# Reading a minibinder's interface with TonB

The surface in question belongs to the energy transducer TonB from Salinimonas. It consists of an extended strand, the loop leading into it, a second loop running into a helix, and a small patch from later in the chain. The binder is a 67-residue miniprotein whose starting version has no convincing docked position.

Target sequence: MMLRKSAAMLTLFTLFPVIAATQYADVLVTPIDNASAVWQRASDNTPKYPVALAREGKRGCAVIRFVVSEEGEASDISVVESVPDVDMGREALKLIRHWEWVTKSNKTATAEDKTLRLDFCMGGSSVAEAHQRCMRQAEYRCSQ

Starting binder: MEEILEFKLPKGTVRAKKIDENTLEIIEAPDYPKEPIHLYEDDKLILASITDKDGNNIILQAEKIKQ

Predicted complex (target, then binder):
């Protein structure tokens, strides 16, 4: 049996009464003008919700434009829309710049302009509810 | 100083060790992957963004109550 002292450690350092909470969140990635796309993300993992947004309860959306080179490297990354403020686009850009890209089946690797929309949603009593909030948010233009 | 934080969630308790000012290491989390995670803390709030075993986003939040 491993001896673990969780609550006792909280009483041994700076003590403030706390109210613990859990919120569910989602980051929905929507490609724009994707019908003839050459490049796709190497992974379909949902991005982690940025701490900088979560600490303020900030929700919203961003539209990001960039170029995927013929070598599969993203560059020229810029924020097209950022709602409710510039922080949303900044965090979306940080997520995107670390993504890896691979070609879709039967596509020749060529440079491609990409536009992605990211929706950031928080709240609800379940993962599914947070996802549905993002799906509903994505039904409208980000700058609306 | 060793800090261990406990977050009571509907699916179980997440326990994490503070390994530096801005980082937790999850040490007990039956339904969550073990990984270093970014911790945000100020005089009012403790917060971490984590994923469950299926990769879904969960925000752990503790508000500090002044006395």
């Amino acid at each position: 049996m491993m001896l673990r002292k969780s609550a006792a450690m909280l009483t041994l350092f700076t003590l403030f009464p706390v109210i613990a909470a859990t919120q569910y969140a989602d980051v929905l990635v929507t490609p724009i003008d994707n019908a003839s796309a050459v490049w796709q993300r190497a992974s379909d993992n949902t991005p982690k919700y940025p701490v900088a947004l979560a600490r303020e309860g900030k929700r919203g959306c961003a539209v990001i434009r960039f170029v995927v080179s013929e070598e599969g490297e993203a560059s020229d990354i810029s924020v097209v829309e950022s709602v409710p403020d510039v922080d949303m686009g900044r965090e979306a850009l940080k997520l995107i710049r670390h993504w890896e890209w691979v070609t879709k089946s039967n596509k020749t690797a060529t440079a491609e302009d990409k536009t992605l929309r990211l929706d950031f949603c928080m709240g609800g009593s379940s993962v599914a509810e947070a996802h549905q909030r993002c799906m509903r948010q994505a039904e409208y233009r980000c700058s609306q | 100083m060793e800090e261990i934080l406990e977050f009571k969630l509907p699916k179980g308790t997440v326990r994490a060790k503070k390994i530096d000012e801005n980082t937790l290491e999850i040490i007990e989390a039956p339904d969550y992957p073990k990984e270093p995670i970014h911790l945000y803390e100020d005089d009012k709030l403790i917060l971490a963004s984590i994923t469950d075993k299926d990769g879904n986003n969960i925000i752990l939040q503790a508000e500090k109550i002044k006395q």

Every structure and binding verdict here comes from computation, and none from experiment. Each variant is built on, and compared with, the best design so far, called the incumbent. Mutations always refer to the binder.

## Variant 1

Would I regret ordering Lys8Gly/Leu47Thr?

No, predicted binding improves, and both mutations enter the new incumbent. The binder now settles onto TonB, with Thr47, in its fifth strand, resting against the target's helical Val51, Ala54 and Arg55. Gly8, in the first strand, only grazes the target's Thr22. Smaller side chains may permit a closer approach, but neither mutation can claim the gain alone.

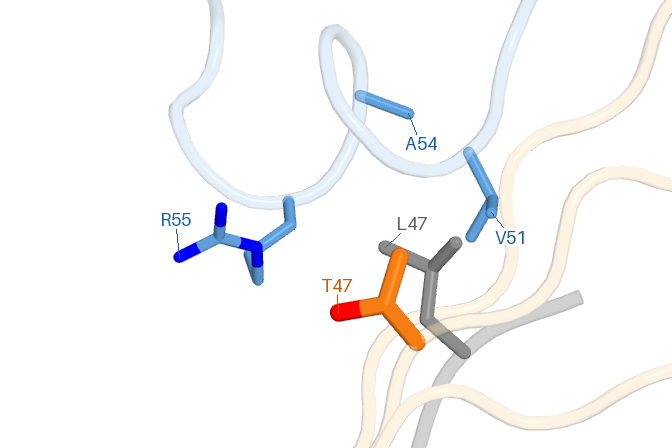
Leu47Thr beside the target's Val51, Ala54 and Arg55, with the old side chain gray, the new one orange and target residues blue. Here and below, any dashes link polar atoms that lie close in one sampled model; the text counts only contacts that most of the models share.

## Variant 2

By your best estimate, does Ser49Phe/Asn57Arg/Ala62Glu strengthen, weaken or preserve binding?

It weakens predicted binding sharply, leaving no reliable placement. In the incumbent, Ser49 hydrogen-bonds with the target's Lys48 and Tyr49, and Ala62 rests on its Ala20. Asn57, in the binder's sixth strand, pairs backbone to backbone with the target's Ala25 and hydrogen-bonds to the backbone of its Pro47 and Tyr49. A long, charged arginine probably cannot reproduce that fit, though any of the mutations could contribute.

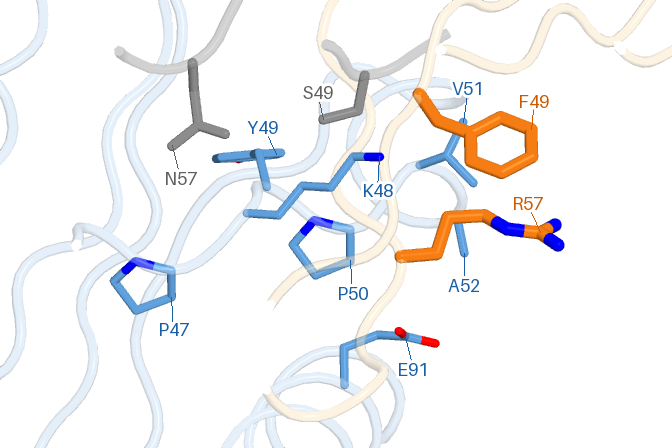
Asn57Arg and Ser49Phe, laid onto the incumbent's pose, near the target's Pro47, Lys48, Tyr49 and Val51.

## Variant 3

How does Glu41Arg/Asn56Asp/Asn57Asp affect recognition of the target?

Predicted recognition suffers badly, and the docking becomes uncertain. Glu41 has no lasting contact to lose, while Asn56 normally lies against the target's Val127. Aspartate keeps asparagine's shape but adds a charge and lacks its hydrogen-bond donor, which plausibly matters where Asn57 meets the target's backbone.

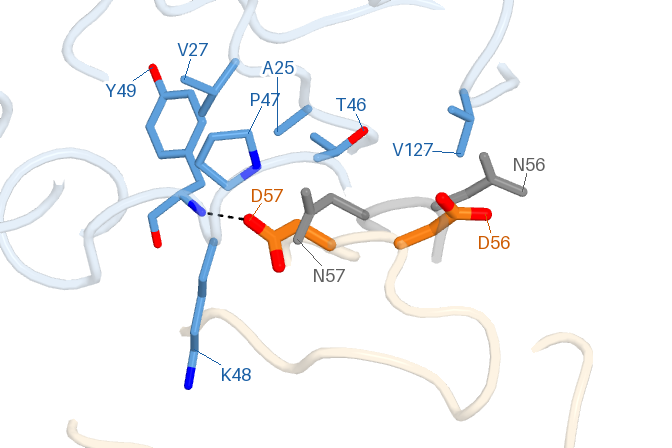
Asn57Asp and Asn56Asp near the target's Ala25, Pro47, Lys48, Tyr49 and Val127.

## Variant 4

Is Tyr40Glu/Ile59Thr an order I would regret?

Probably, as predicted binding gets much worse and no dependable complex emerges. The incumbent's Tyr40, in the fourth strand, leans on the target's Val51 and Arg55. Its Ile59 pairs with the backbone of the target's Gln23 and nestles among Ala25, Tyr49, Ala54 and Met122. Both replacements are smaller and more polar, so lost hydrophobic packing is a likely cause.

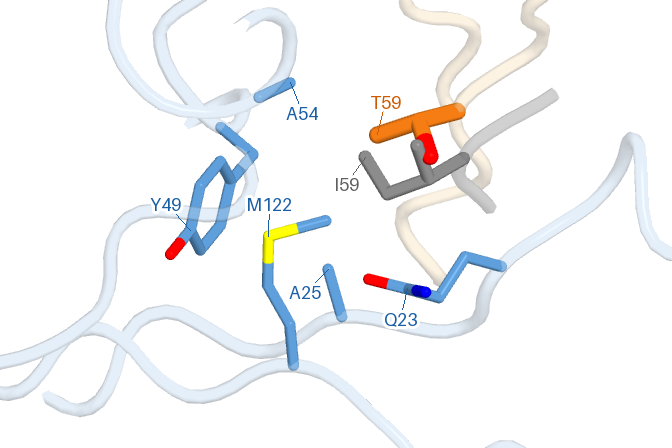
Ile59Thr among the target's Gln23, Ala25, Tyr49, Ala54 and Met122.

## Variant 5

What is your estimate for binding with Glu6Lys/Leu24Lys/Asn56Leu?

It is far weaker by this estimate, with no trustworthy binding mode. In the incumbent, Glu6 only brushes the target's Ala7, Leu24 makes no sustained contact, and Asn56 touches the target's Val127. Leucine would seem a reasonable neighbour for valine, so these contacts explain little. A charge at position 24 might instead disturb the binder's own fold.

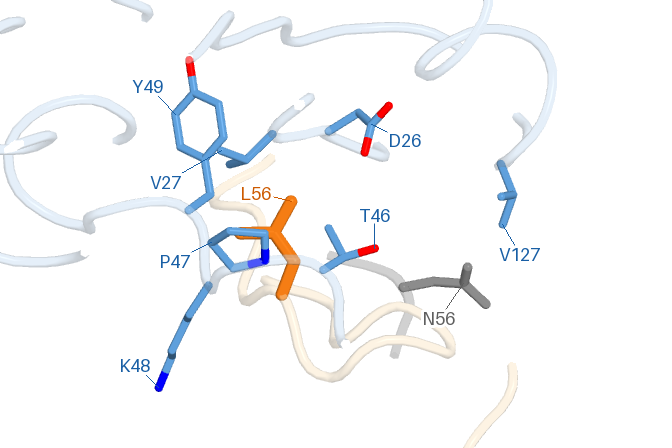
Asn56Leu, laid onto the incumbent's pose, near the target's Asp26, Val27 and Val127.

## Variant 6

Could you help me understand what Thr47Leu/Asn57Gln does to recognition?

Recognition is predicted to fall steeply, and the binder loses its defined position. Leu47 restores the starting residue where threonine sits against the target's helix. Gln57 keeps the amide but extends it by a carbon, perhaps overshooting the backbone of the target's Pro47 and Tyr49. Either could be responsible.

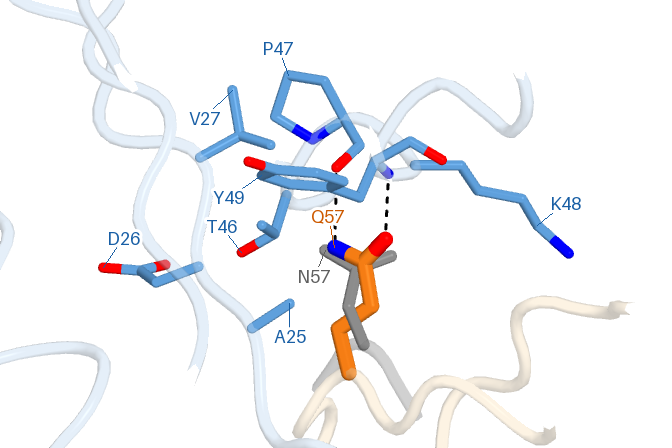
Asn57Gln near the target's Ala25, Pro47, Lys48 and Tyr49.

## Variant 7

Would ordering Ser49Phe/Asn57Arg/Glu63Phe be cause for regret?

Probably, since predicted binding is far poorer and the placement unresolved. The incumbent's Glu63 pairs with the target's Ile19 through its backbone, which phenylalanine could in principle also do. Suspicion falls more on the mutations shared with variant 2, which both remove hydrogen-bonding side chains from their places beside the target's Tyr49.

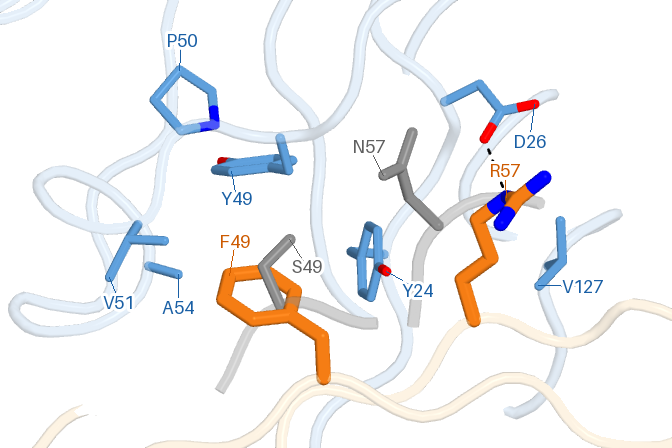
Asn57Arg and Ser49Phe near the target's Tyr24, Asp26, Tyr49 and Val51.

## Variant 8

Would you expect His38Ala/Leu39Phe/Ser49Gln to strengthen, weaken or preserve binding?

It strengthens predicted binding greatly, and all three mutations pass into the new incumbent. Ala38 and Phe39, in the fourth strand, just reach the target's Val51, where their predecessors had no steady contact. Gln49 gives up serine's hydrogen bonds and its contact with Val51, lying instead along the target's Lys48 and Tyr49.

The binder also shifts, and its loop residue Glu35 forms a salt bridge with Lys48. The benefit may come from this reseating as a whole.

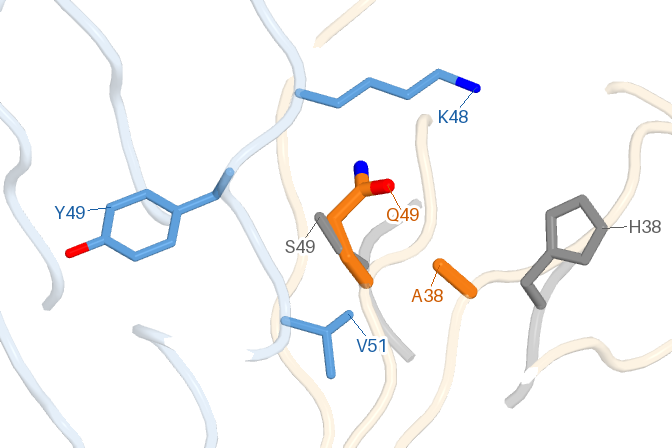
Ser49Gln and His38Ala beside the target's Lys48, Tyr49 and Val51.

## Variant 9

I wonder how Ala16Phe/Ile26Pro/Pro33Lys affects recognition.

Predicted recognition improves, and this variant becomes the incumbent with all three mutations. These positions, in the second strand, the third strand and a loop, make no steady target contact before or after. Elsewhere, the binder's Leu60 leaves the target's Thr22, and its Glu63 and Ile65 let go of Ile19. The contacts do not explain the gain, which may arise within the binder's fold.

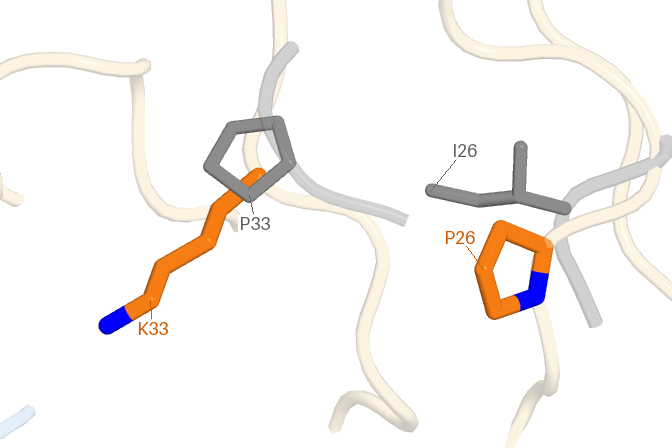
Pro33Lys and Ile26Pro, with no target residue close enough to be drawn.

## Variant 10

Is Phe39Tyr/Ile59Leu something I would regret ordering?

Probably, because predicted binding drops sharply. Tyr39 skims the target's Val51 as phenylalanine does, and Leu59 keeps isoleucine's backbone pairing and hydrophobic neighbours. The binder's Thr47 loses Val51, while its Ile4 and Pro10 gain contacts with the target's Thr14 and Tyr24. These changes do not clearly account for so large a fall, although isoleucine's exact shape may matter.

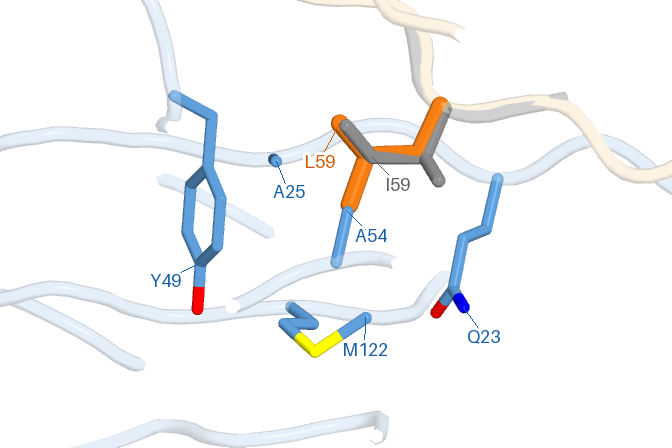
Ile59Leu among the target's Gln23, Ala25, Tyr49, Ala54 and Met122.

## Variant 11

What is your best estimate of binding with Glu6Gln/Phe39Ala/Tyr40Lys?

It is much weaker by this estimate. Gln6 loses a faint touch on the target's Phe16–Val18 loop, and Ala39 still grazes Val51. Lys40 lies against the target's Val51 and Arg55, but lacks tyrosine's hydrogen bond to that arginine and puts like charges together, a plausible penalty.

The binder's Thr51 and Ile58 also lose the target's Lys48 and Thr22, respectively. New contacts, including a salt bridge from binder Asp42 to Arg55, do not compensate.

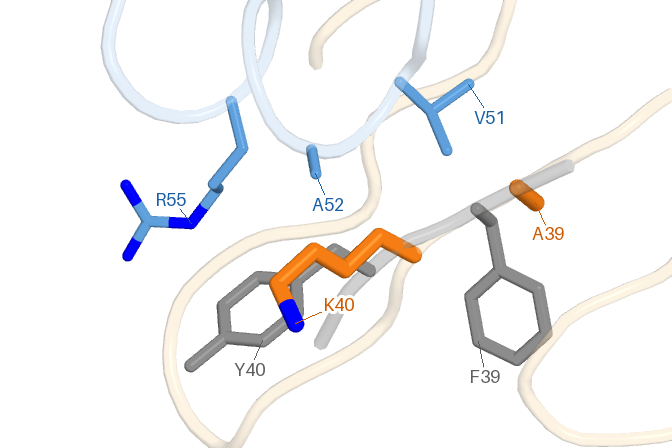
Tyr40Lys and Phe39Ala beside the target's Val51, Ala52 and Arg55.

## Variant 12

How well does the binder recognise TonB with Glu6Gln/Pro10Ile/Glu35Phe?

Far less well in the prediction, which finds no convincing arrangement. The incumbent's Glu6 and Pro10 touch the target only lightly, but Glu35 supplies the salt bridge to the target's Lys48, which phenylalanine cannot form. That is the most obvious loss, though replacing proline could also loosen a binder loop.

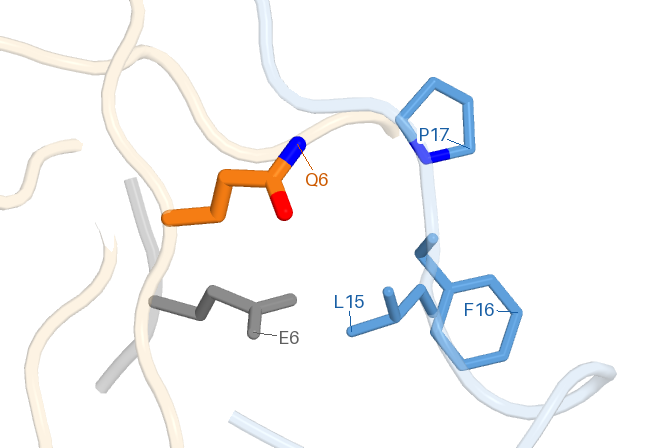
Glu6Gln near the target's Leu15, Phe16 and Pro17.

## Variant 13

Would I be sorry to have ordered Glu6Arg/Asn57Tyr/Glu63Asp?

Probably, as predicted binding is far worse. Arg6 gains contacts with the target's Pro17 and Val18, and Asp63 stays marginal. Tyr57 keeps the backbone pairing with the target's Ala25, but turns to Thr46 and forfeits the hydrogen bonds to Pro47 and Tyr49.

The binder's Thr51 loses its bond to Lys48, while its Tyr40, Asp42 and Gln49 gain contacts. Those additions apparently cannot replace the network around asparagine.

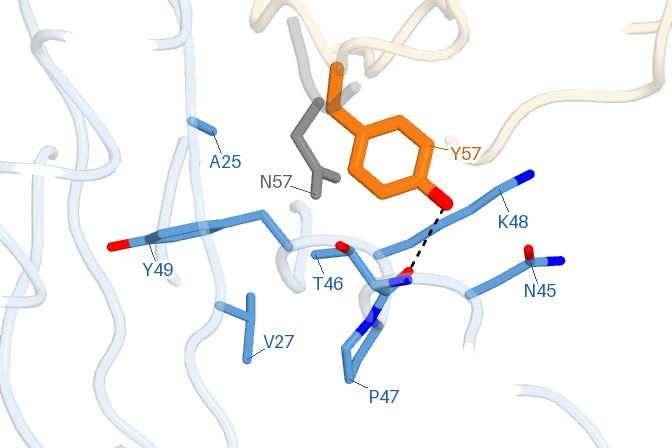
Asn57Tyr near the target's Ala25, Thr46, Pro47, Lys48 and Tyr49.

## Variant 14

Do you estimate that Asp52His/Glu63Leu strengthens, weakens or preserves binding?

It weakens predicted binding severely, leaving the docking in doubt. The incumbent's Asp52 and Glu63 merely brush the target's Tyr24 and Val18, so direct contacts offer little explanation. Asp52 ends the fifth strand and might help shape the turn into the sixth.

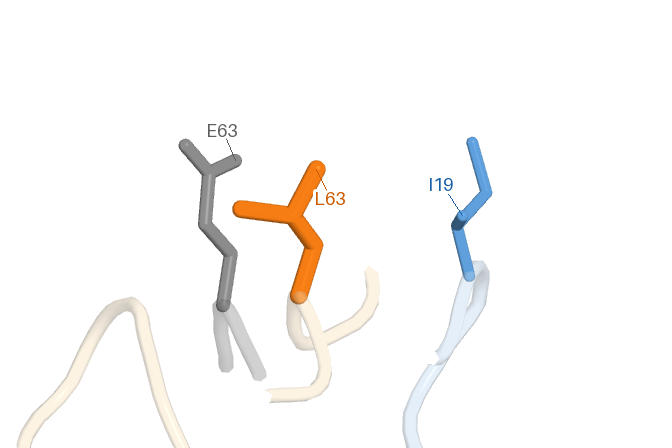
Glu63Leu beside the target's Ile19.

## Variant 15

What effect does Asn56Met/Ile58Met have on recognition?

Predicted recognition deteriorates greatly, with no settled position for the binder. In the incumbent, Asn56 lies against the target's Tyr24 and Val127, and Ile58 against Thr22 and Tyr24. Flexible methionines may fit here less well, and losing a β-branched isoleucine could weaken the strand that pairs with TonB.

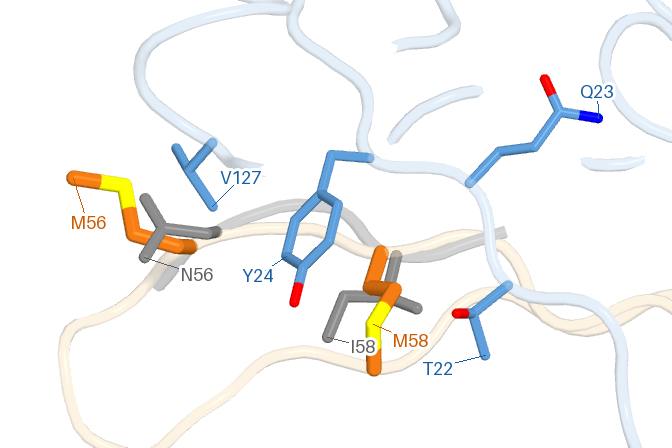
Ile58Met and Asn56Met near the target's Thr22, Gln23, Tyr24 and Val127.

## Variant 16

Should I expect to regret ordering Glu35Gln/Leu60His?

Probably, for predicted binding falls a long way and no credible complex forms. Gln35 keeps glutamate's size but lacks the charge that pairs with the target's Lys48. His60 puts a polar ring where leucine rests on the target's Ala20. Together with variant 12, this suggests that the salt bridge matters, without isolating it.

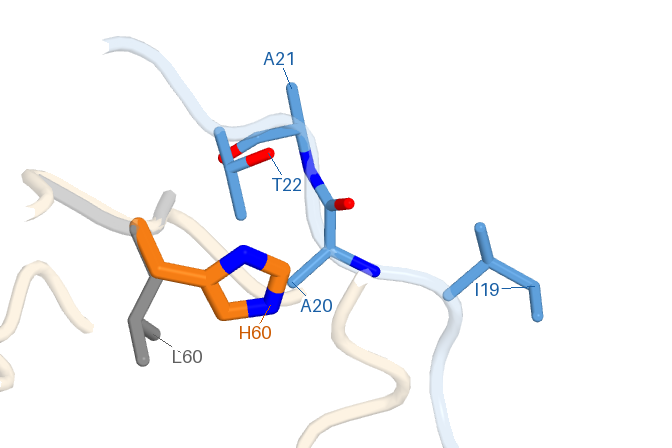
Leu60His, laid onto the incumbent's pose, near the target's Ile19, Ala20, Ala21 and Thr22.

## Variant 17

Where does your estimate put binding with Glu6Asp/Phe39Tyr/Ile59Tyr?

It is far weaker by this estimate, and the placement is unreliable. The incumbent's Glu6 and Phe39 are peripheral, whereas Ile59 sits among the target's Ala25, Tyr49, Ala54 and Met122. Tyrosine may fit that pocket poorly, as threonine and leucine may in their own ways. Phe39Tyr also appears in variant 10, however, and could share the blame.

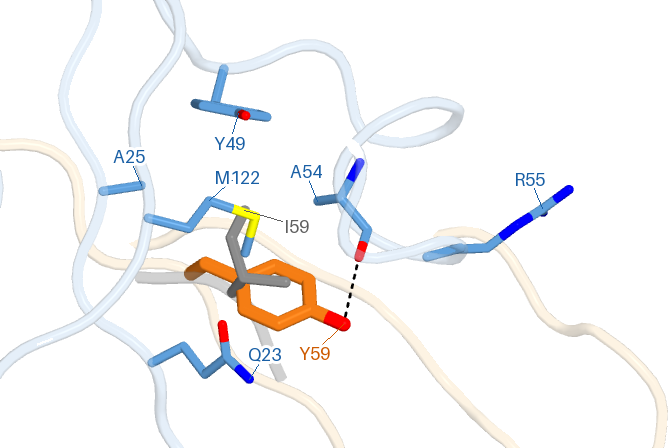
Ile59Tyr among the target's Gln23, Ala25, Tyr49, Ala54, Arg55 and Met122.

## What this target wants from a binder

The best design is variant 9, carrying Lys8Gly/Ala16Phe/Ile26Pro/Pro33Lys/His38Ala/Leu39Phe/Leu47Thr/Ser49Gln. It is predicted to bind far better than the start, with a confidently modelled interface.

Final binder: MEEILEFGLPKGTVRFKKIDENTLEPIEAPDYKKEPIAFYEDDKLITAQITDKDGNNIILQAEKIKQ

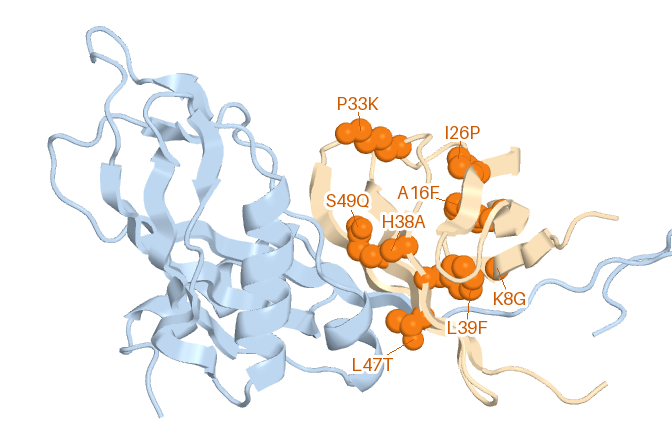
The final complex, with the target pale blue, the binder pale orange and side chains that differ from the start as orange spheres.

The predictions favor a binder that pairs with TonB's strand. Binder residues Asn57, Ile59 and Gln61 form backbone bonds with the target's Ala25, Gln23 and Ala21, and Gly8 adds bonds with Val18 and Ala20. Position 57 appears to need a short, neutral amide that reaches the backbone of the target's Pro47 and Tyr49. Position 59 suits a β-branched hydrophobe in the pocket beside Ala54 and Met122. Around them, the binder's Asn56 and Ile58 cover Tyr24, and its Leu60 and Ala62 cover Ala20.

At the target's Lys48, the predictions favor an acid at binder position 35, a hydroxyl at 51 and glutamine alongside at 49. Against the helix bearing Arg55, they favor a compact threonine at 47 and a hydrogen-bonding aromatic at 40.

They disfavor replacing Asn57 or Ile59, even conservatively, removing the charge at 35, or introducing one at 40. Because the mutations always come in groups, each of these preferences remains an inference.